# An antibody Fv against a helix-turn-helix regulator

The target was a helix-turn-helix transcriptional regulator from Actinomycetes.

Target sequence: MTLMDTMTRPTLTRRERVVLARLDEEVTLEEIARELYVTRNTVKSQVRSVYRKLGISSRAEAVRAAKGLDLR

Starting Fv, each chain numbered sequentially: VH: EVQLVESGGGLVKPGGSLKLSCAASGFTFSRHIMSWVRQTPEKRLELVAHINPNGSKTYYPDTVKGRFTISRDNAKNTLYLQMSSLKSEDTAMYYCTRLGQIDFAMEYWGQGTTLTVSS VL: DIVMTQSHKFMSTSVGDRVSITCKASQDVKSFLAWYQQRPGQSPKLLIYSADSRHTGVPDRFTGSGSGTDFTFTISSVQAEDLAVYYCQQNYWVPVTFGGGTKLEIK

All structures and binding outcomes here were computed rather than measured.

## The light-chain loops and their neighbors

The first design, heavy I51→F + light D52→N, left predicted affinity about where it began. Neither the starting Fv nor this variant could be placed reliably on the target, so there were no contacts to compare. The start remained the incumbent, the best design so far.

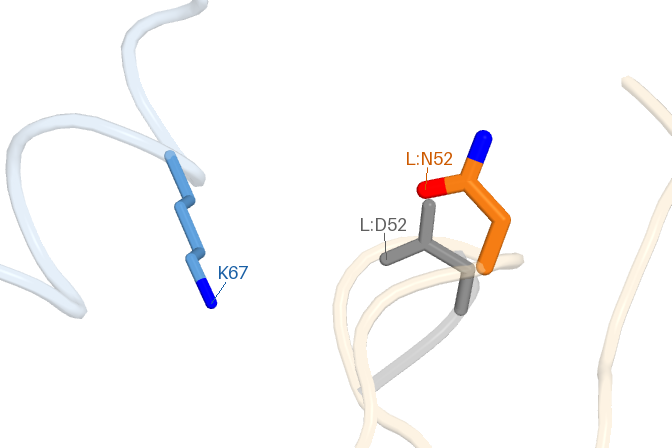
Light D52→N is shown with target K67, with the old side chain gray, the new one orange and the target blue. Only one of the repeated predictions is pictured each time, with dashes for its possible hydrogen bonds; only those that persist from model to model count as bonds in the text.

Light W93→Q + V96→I, both in CDR-L3, was expected to hurt and was dropped. The binding mode was still uncertain, so contacts offered no explanation.

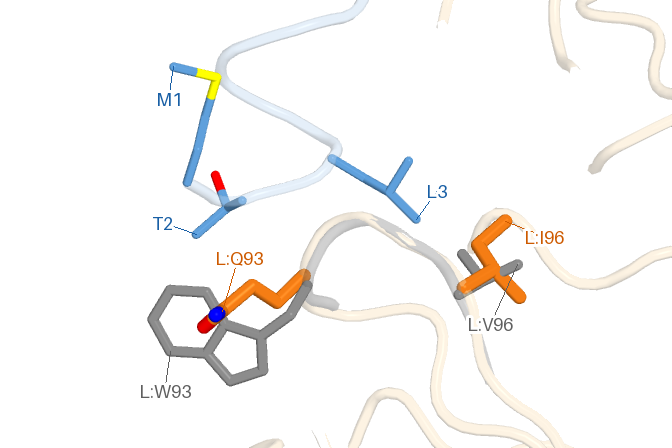
Light W93→Q + V96→I is shown with target M1, T2 and L3, the old binder laid onto the new pose.

With light F32→K + S50→Y, the modelled interface improved, and this design became the incumbent. A credible pose now appeared. Light K32 in CDR-L1 and Y50 in CDR-L2 both hydrogen-bonded to the backbone of target G68, and the tyrosine also rested against target K67 and G68. Glycine leaves its backbone accessible, which may have suited these long hydrogen-bond donors.

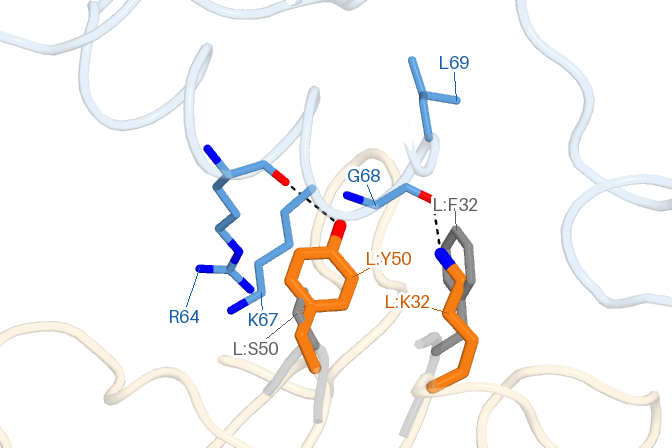
Light F32→K + S50→Y is shown with target R64, K67, G68 and L69.

## CDR-H3 and the surrounding surface

Predicted affinity rose with heavy I102→W + light Y49→W, and both changes were kept. In CDR-H3, the isoleucine had touched target A65, G68 and L69. The tryptophan gave up L69 but reached target R9, P10 and L54, spanning two separate stretches of the chain. In the light framework, W49 added target K67 to the tyrosine's contact with R64. The broader rings plausibly outweighed the loss of heavy Q101's hydrogen bond to target G55 and light Y50's contacts with target G68.

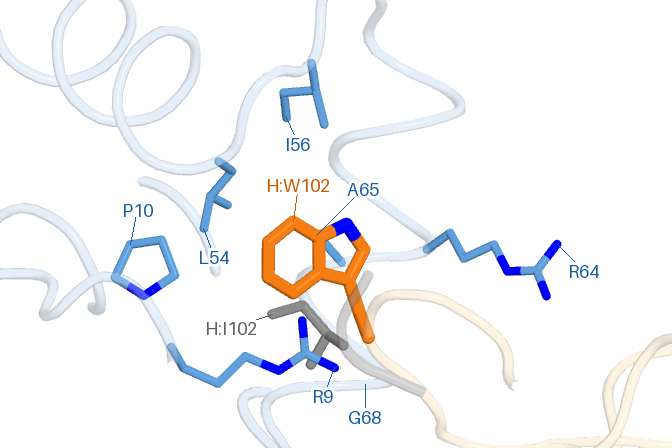
Heavy I102→W is shown with target R9, P10, L54, R64, A65 and G68.

Heavy F104→W + light D52→K + S53→G + N91→D was computed to be strongly unfavorable, and no dependable pose survived. Heavy F104 had nestled against target L3, M4 and R9, and light S53 had hydrogen-bonded to target K67. Light D52 and N91 had only grazed target K67 and L3, respectively. Crowding, a lost bond or a misplaced charge could each have contributed.

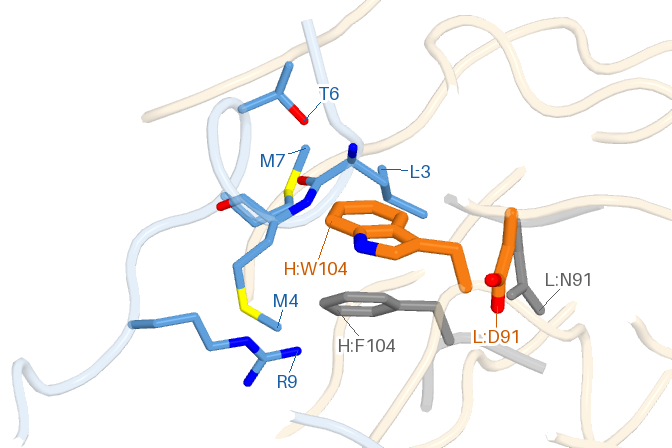
Heavy F104→W + light N91→D is shown with target L3, M4, M7 and R9, the variant laid onto the earlier design's pose.

Heavy N52→S + D103→S made little predicted difference, so the incumbent stood. Position 52, in CDR-H2, only skimmed target M7 with either side chain. Heavy D103 and E107 both lost their salt bridges to target R64, while heavy W102 gained contact with that arginine and left target P10. Those salt bridges were apparently dispensable here.

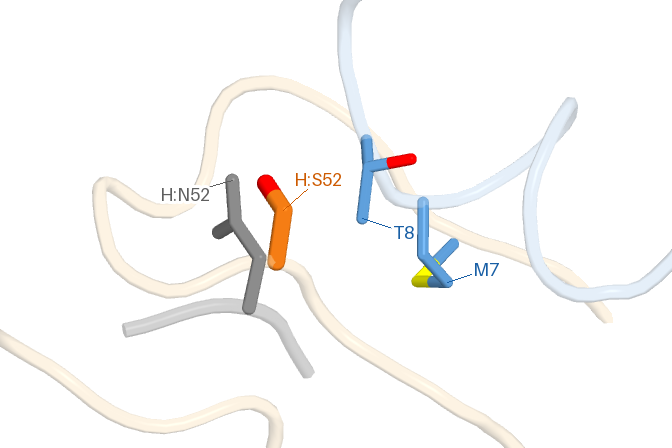
Heavy N52→S is shown with target M7 and T8.

The modelled interface deteriorated with heavy Q101→E + E107→L, which was discarded. Position 101 kept its backbone hydrogen bond to target R9, but leucine could not reproduce E107's salt bridge to target R64. Heavy W102 again left target P10, while CDR-H2 gained contacts with target M7 and T8. The previous design had tolerated both losses, so they did not readily explain the decline.

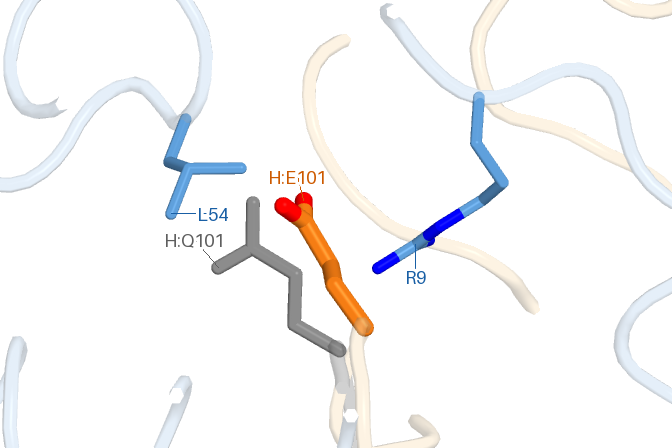
Heavy Q101→E is shown with target R9 and L54.

Heavy D103→E + light D52→N was computed to be roughly neutral and was not adopted. The longer acid preserved the salt bridge to target R64, and light position 52 lost only a faint contact with target K67. Heavy Q101 gained a hydrogen bond to the backbone of target L54, and heavy W102 reached target M4, without evident benefit.

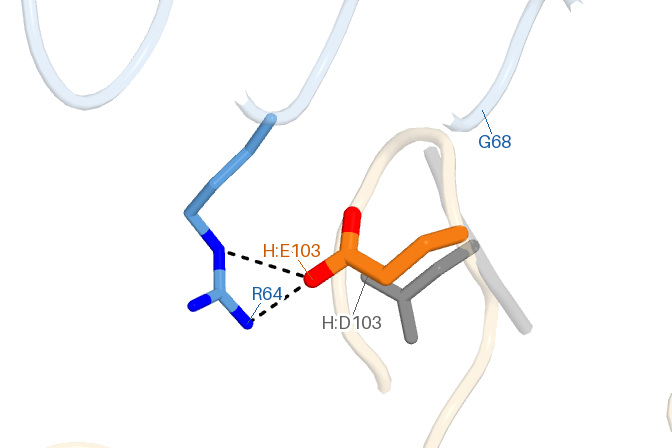
Heavy D103→E is shown with target R64 and G68.

## Around the target's N-terminus

Light N91→Y + V94→L was expected to help and became the incumbent. Within CDR-L3, Y91 hardly met target L3, much like the asparagine before it. Light L94 retained the main-chain hydrogen bond to target M1, while its packing shifted from target M1, L3 and T6 to T2, L3 and T6. Heavy N52 settled against target M7, and heavy Q101 bonded to the backbone of target L54 and G55. The gain may have come from a better seating of the whole Fv.

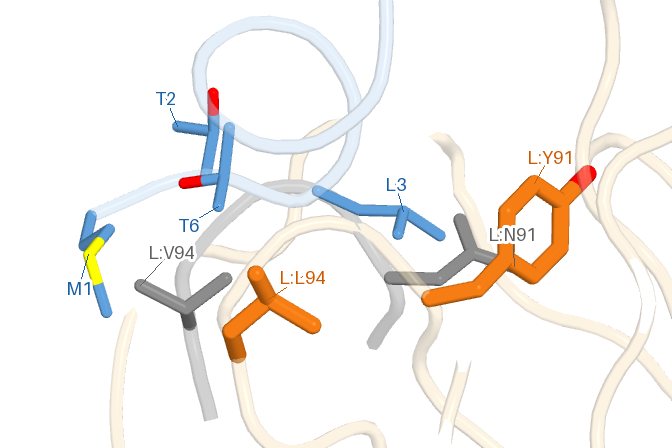
Light N91→Y + V94→L is shown with target M1, T2, L3 and T6.

Predicted affinity fell sharply with heavy R31→Y + F104→Y + light Y50→V + Y91→D, and the pose became unreliable. Heavy F104 had lain against target L3, M4 and T8, and light Y50 against target K67. Heavy R31, in CDR-H1, and light Y91 had been marginal. Both designs that lost the pose enlarged heavy 104 and put aspartate at light 91, making these suspects, though neither was tested alone.

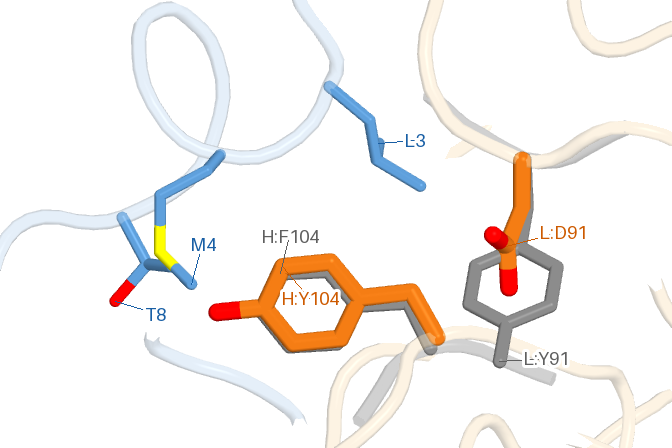
Heavy F104→Y + light Y91→D is shown with target L3, M4 and T8, the variant laid onto the earlier design's pose.

Heavy F104→L + light K30→R was computed to be unfavorable and was set aside. Leucine held target L3 and M4 but no longer reached T8. Light R30 brushed target D70, where the lysine had made no lasting contact. Heavy N52's packing on target M7 and heavy Q101's two hydrogen bonds also disappeared, suggesting a shift beyond the changed sites.

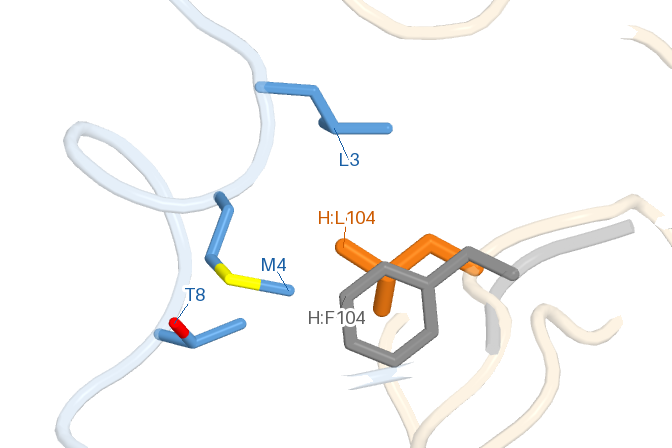
Heavy F104→L is shown with target L3, M4 and T8.

## The rim of the interface

Under light Y50→R + Y91→W, the modelled interface deteriorated badly, and the incumbent stayed. Light R50 kept the packing on target K67, added hydrogen bonds to the backbone of target K67 and R72, and formed a salt bridge with target D70. Light W91 remained marginal at target L3. The same heavy N52 and Q101 contacts vanished again, but contacts alone did not explain so large a drop.

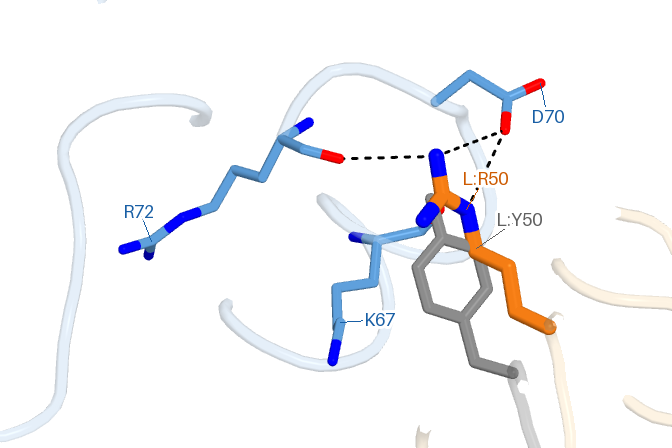
Light Y50→R is shown with target K67, D70 and R72.

Heavy T58→D + D103→L was expected to hurt and was not kept. Position 58, in CDR-H2, lost its slight contact with target M7. Position 103, by now only grazing target R64 and G68, still grazed R64 as leucine. Heavy F104 gained target G68, but heavy H50 left target L3 and M7, and heavy N52 left M7. Loosening around this hydrophobic patch was a plausible cause.

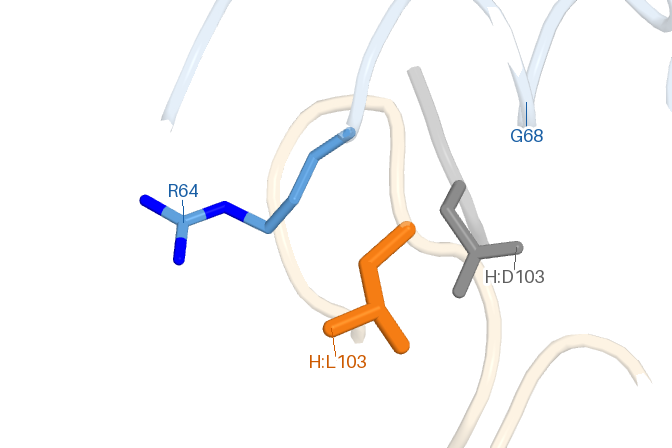
Heavy D103→L is shown with target R64 and G68.

Predicted affinity rose with heavy H32→Y + K57→R + Q101→K + D103→E, giving a new incumbent. Position 32 made no steady contact before or after. Heavy R57 traded the lysine's packing on target M7 for a hydrogen bond to the backbone of target T6 and packing on target R9, despite their like charges. Heavy K101 kept the bond to target G55 but not L54.

Heavy E103 lay along target R64 and formed a salt bridge as heavy E107 lost its own. Heavy F104 also left target L3, and light W93 left target M1. D103→E had appeared in a neutral design earlier, so it could not simply take the credit.

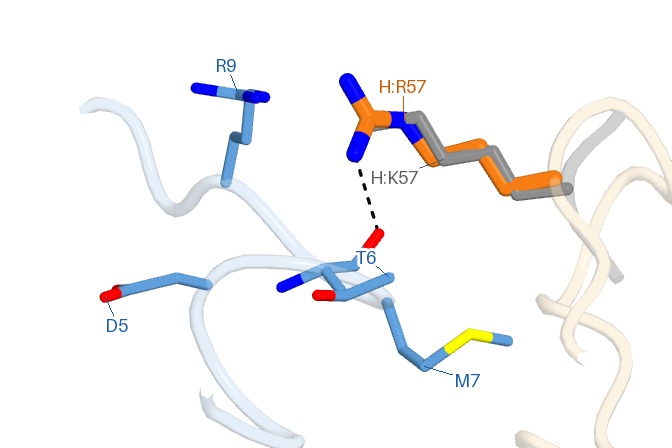
Heavy K57→R is shown with target D5, T6, M7 and R9.

Heavy F104→L + light Y92→L left the modelled interface about as good as before, and the incumbent stood. Heavy L104 touched target L3 and M4 in place of M4 and T8. Light L92 preserved both the packing on target T2 and the main-chain hydrogen bond to target L3, which needs no aromatic ring. The earlier decline with F104→L may therefore have depended on its partner change or its background.

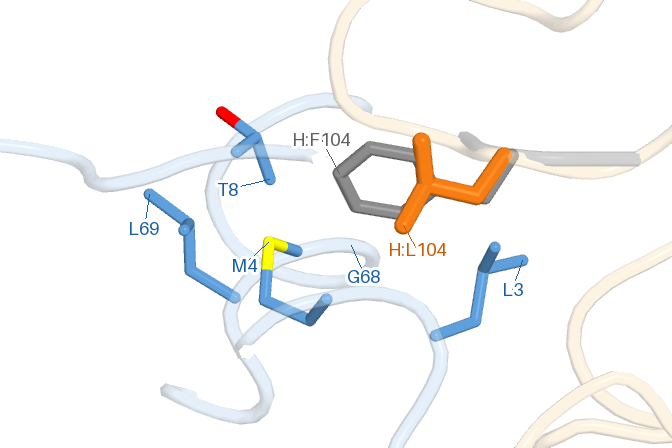
Heavy F104→L is shown with target L3, M4, T8, G68 and L69.

## What the target wants from a binder

The best design carried heavy H32→Y + K57→R + Q101→K + I102→W + D103→E and light F32→K + Y49→W + S50→Y + N91→Y + V94→L. Its predicted binding was far better than the start's, with a confidently modelled interface.

Final Fv: VH: EVQLVESGGGLVKPGGSLKLSCAASGFTFSRYIMSWVRQTPEKRLELVAHINPNGSRTYYPDTVKGRFTISRDNAKNTLYLQMSSLKSEDTAMYYCTRLGKWEFAMEYWGQGTTLTVSS VL: DIVMTQSHKFMSTSVGDRVSITCKASQDVKSKLAWYQQRPGQSPKLLIWYADSRHTGVPDRFTGSGSGTDFTFTISSVQAEDLAVYYCQQYYWLPVTFGGGTKLEIK

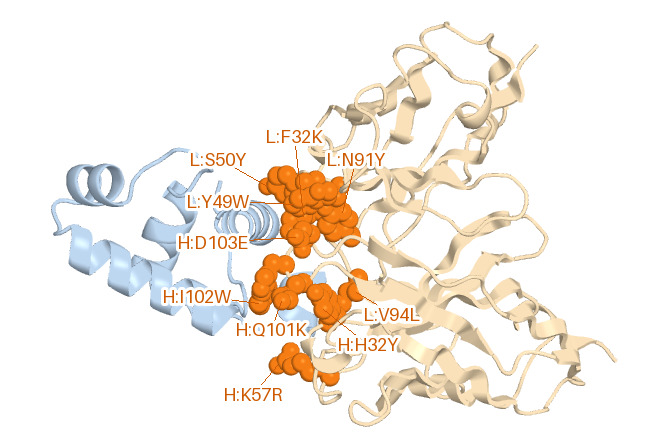
The final complex is shown with the target pale blue, the binder pale orange and the side chains that differ from the start as orange spheres.

Although changes were always tested in groups, the predictions favored a large aromatic at heavy 102, spanning target T8, P10, L54, A65 and L69. Along the target's N-terminus, they favored nonpolar packing: phenylalanine, or in one setting leucine, at heavy 104, leucine at light 94, and heavy I33 and H50 against target M7. Light 92 and 94 also supplied main-chain hydrogen bonds.

At the target's C-terminal end, the predictions favored aromatics at light 49 and 50 against target R64 and K67, and lysine at light 32 for target G68 and D70. Long donors at heavy 57 and 101 reached exposed target backbone. Glutamate at heavy 103 suited target R64, though an acid there appeared optional.

The predictions argued against combinations that enlarged heavy 104, put aspartate at light 91, replaced light Y50 or pulled heavy H50 off target L3 and M7. Extra polar contacts alone did not guarantee higher predicted affinity.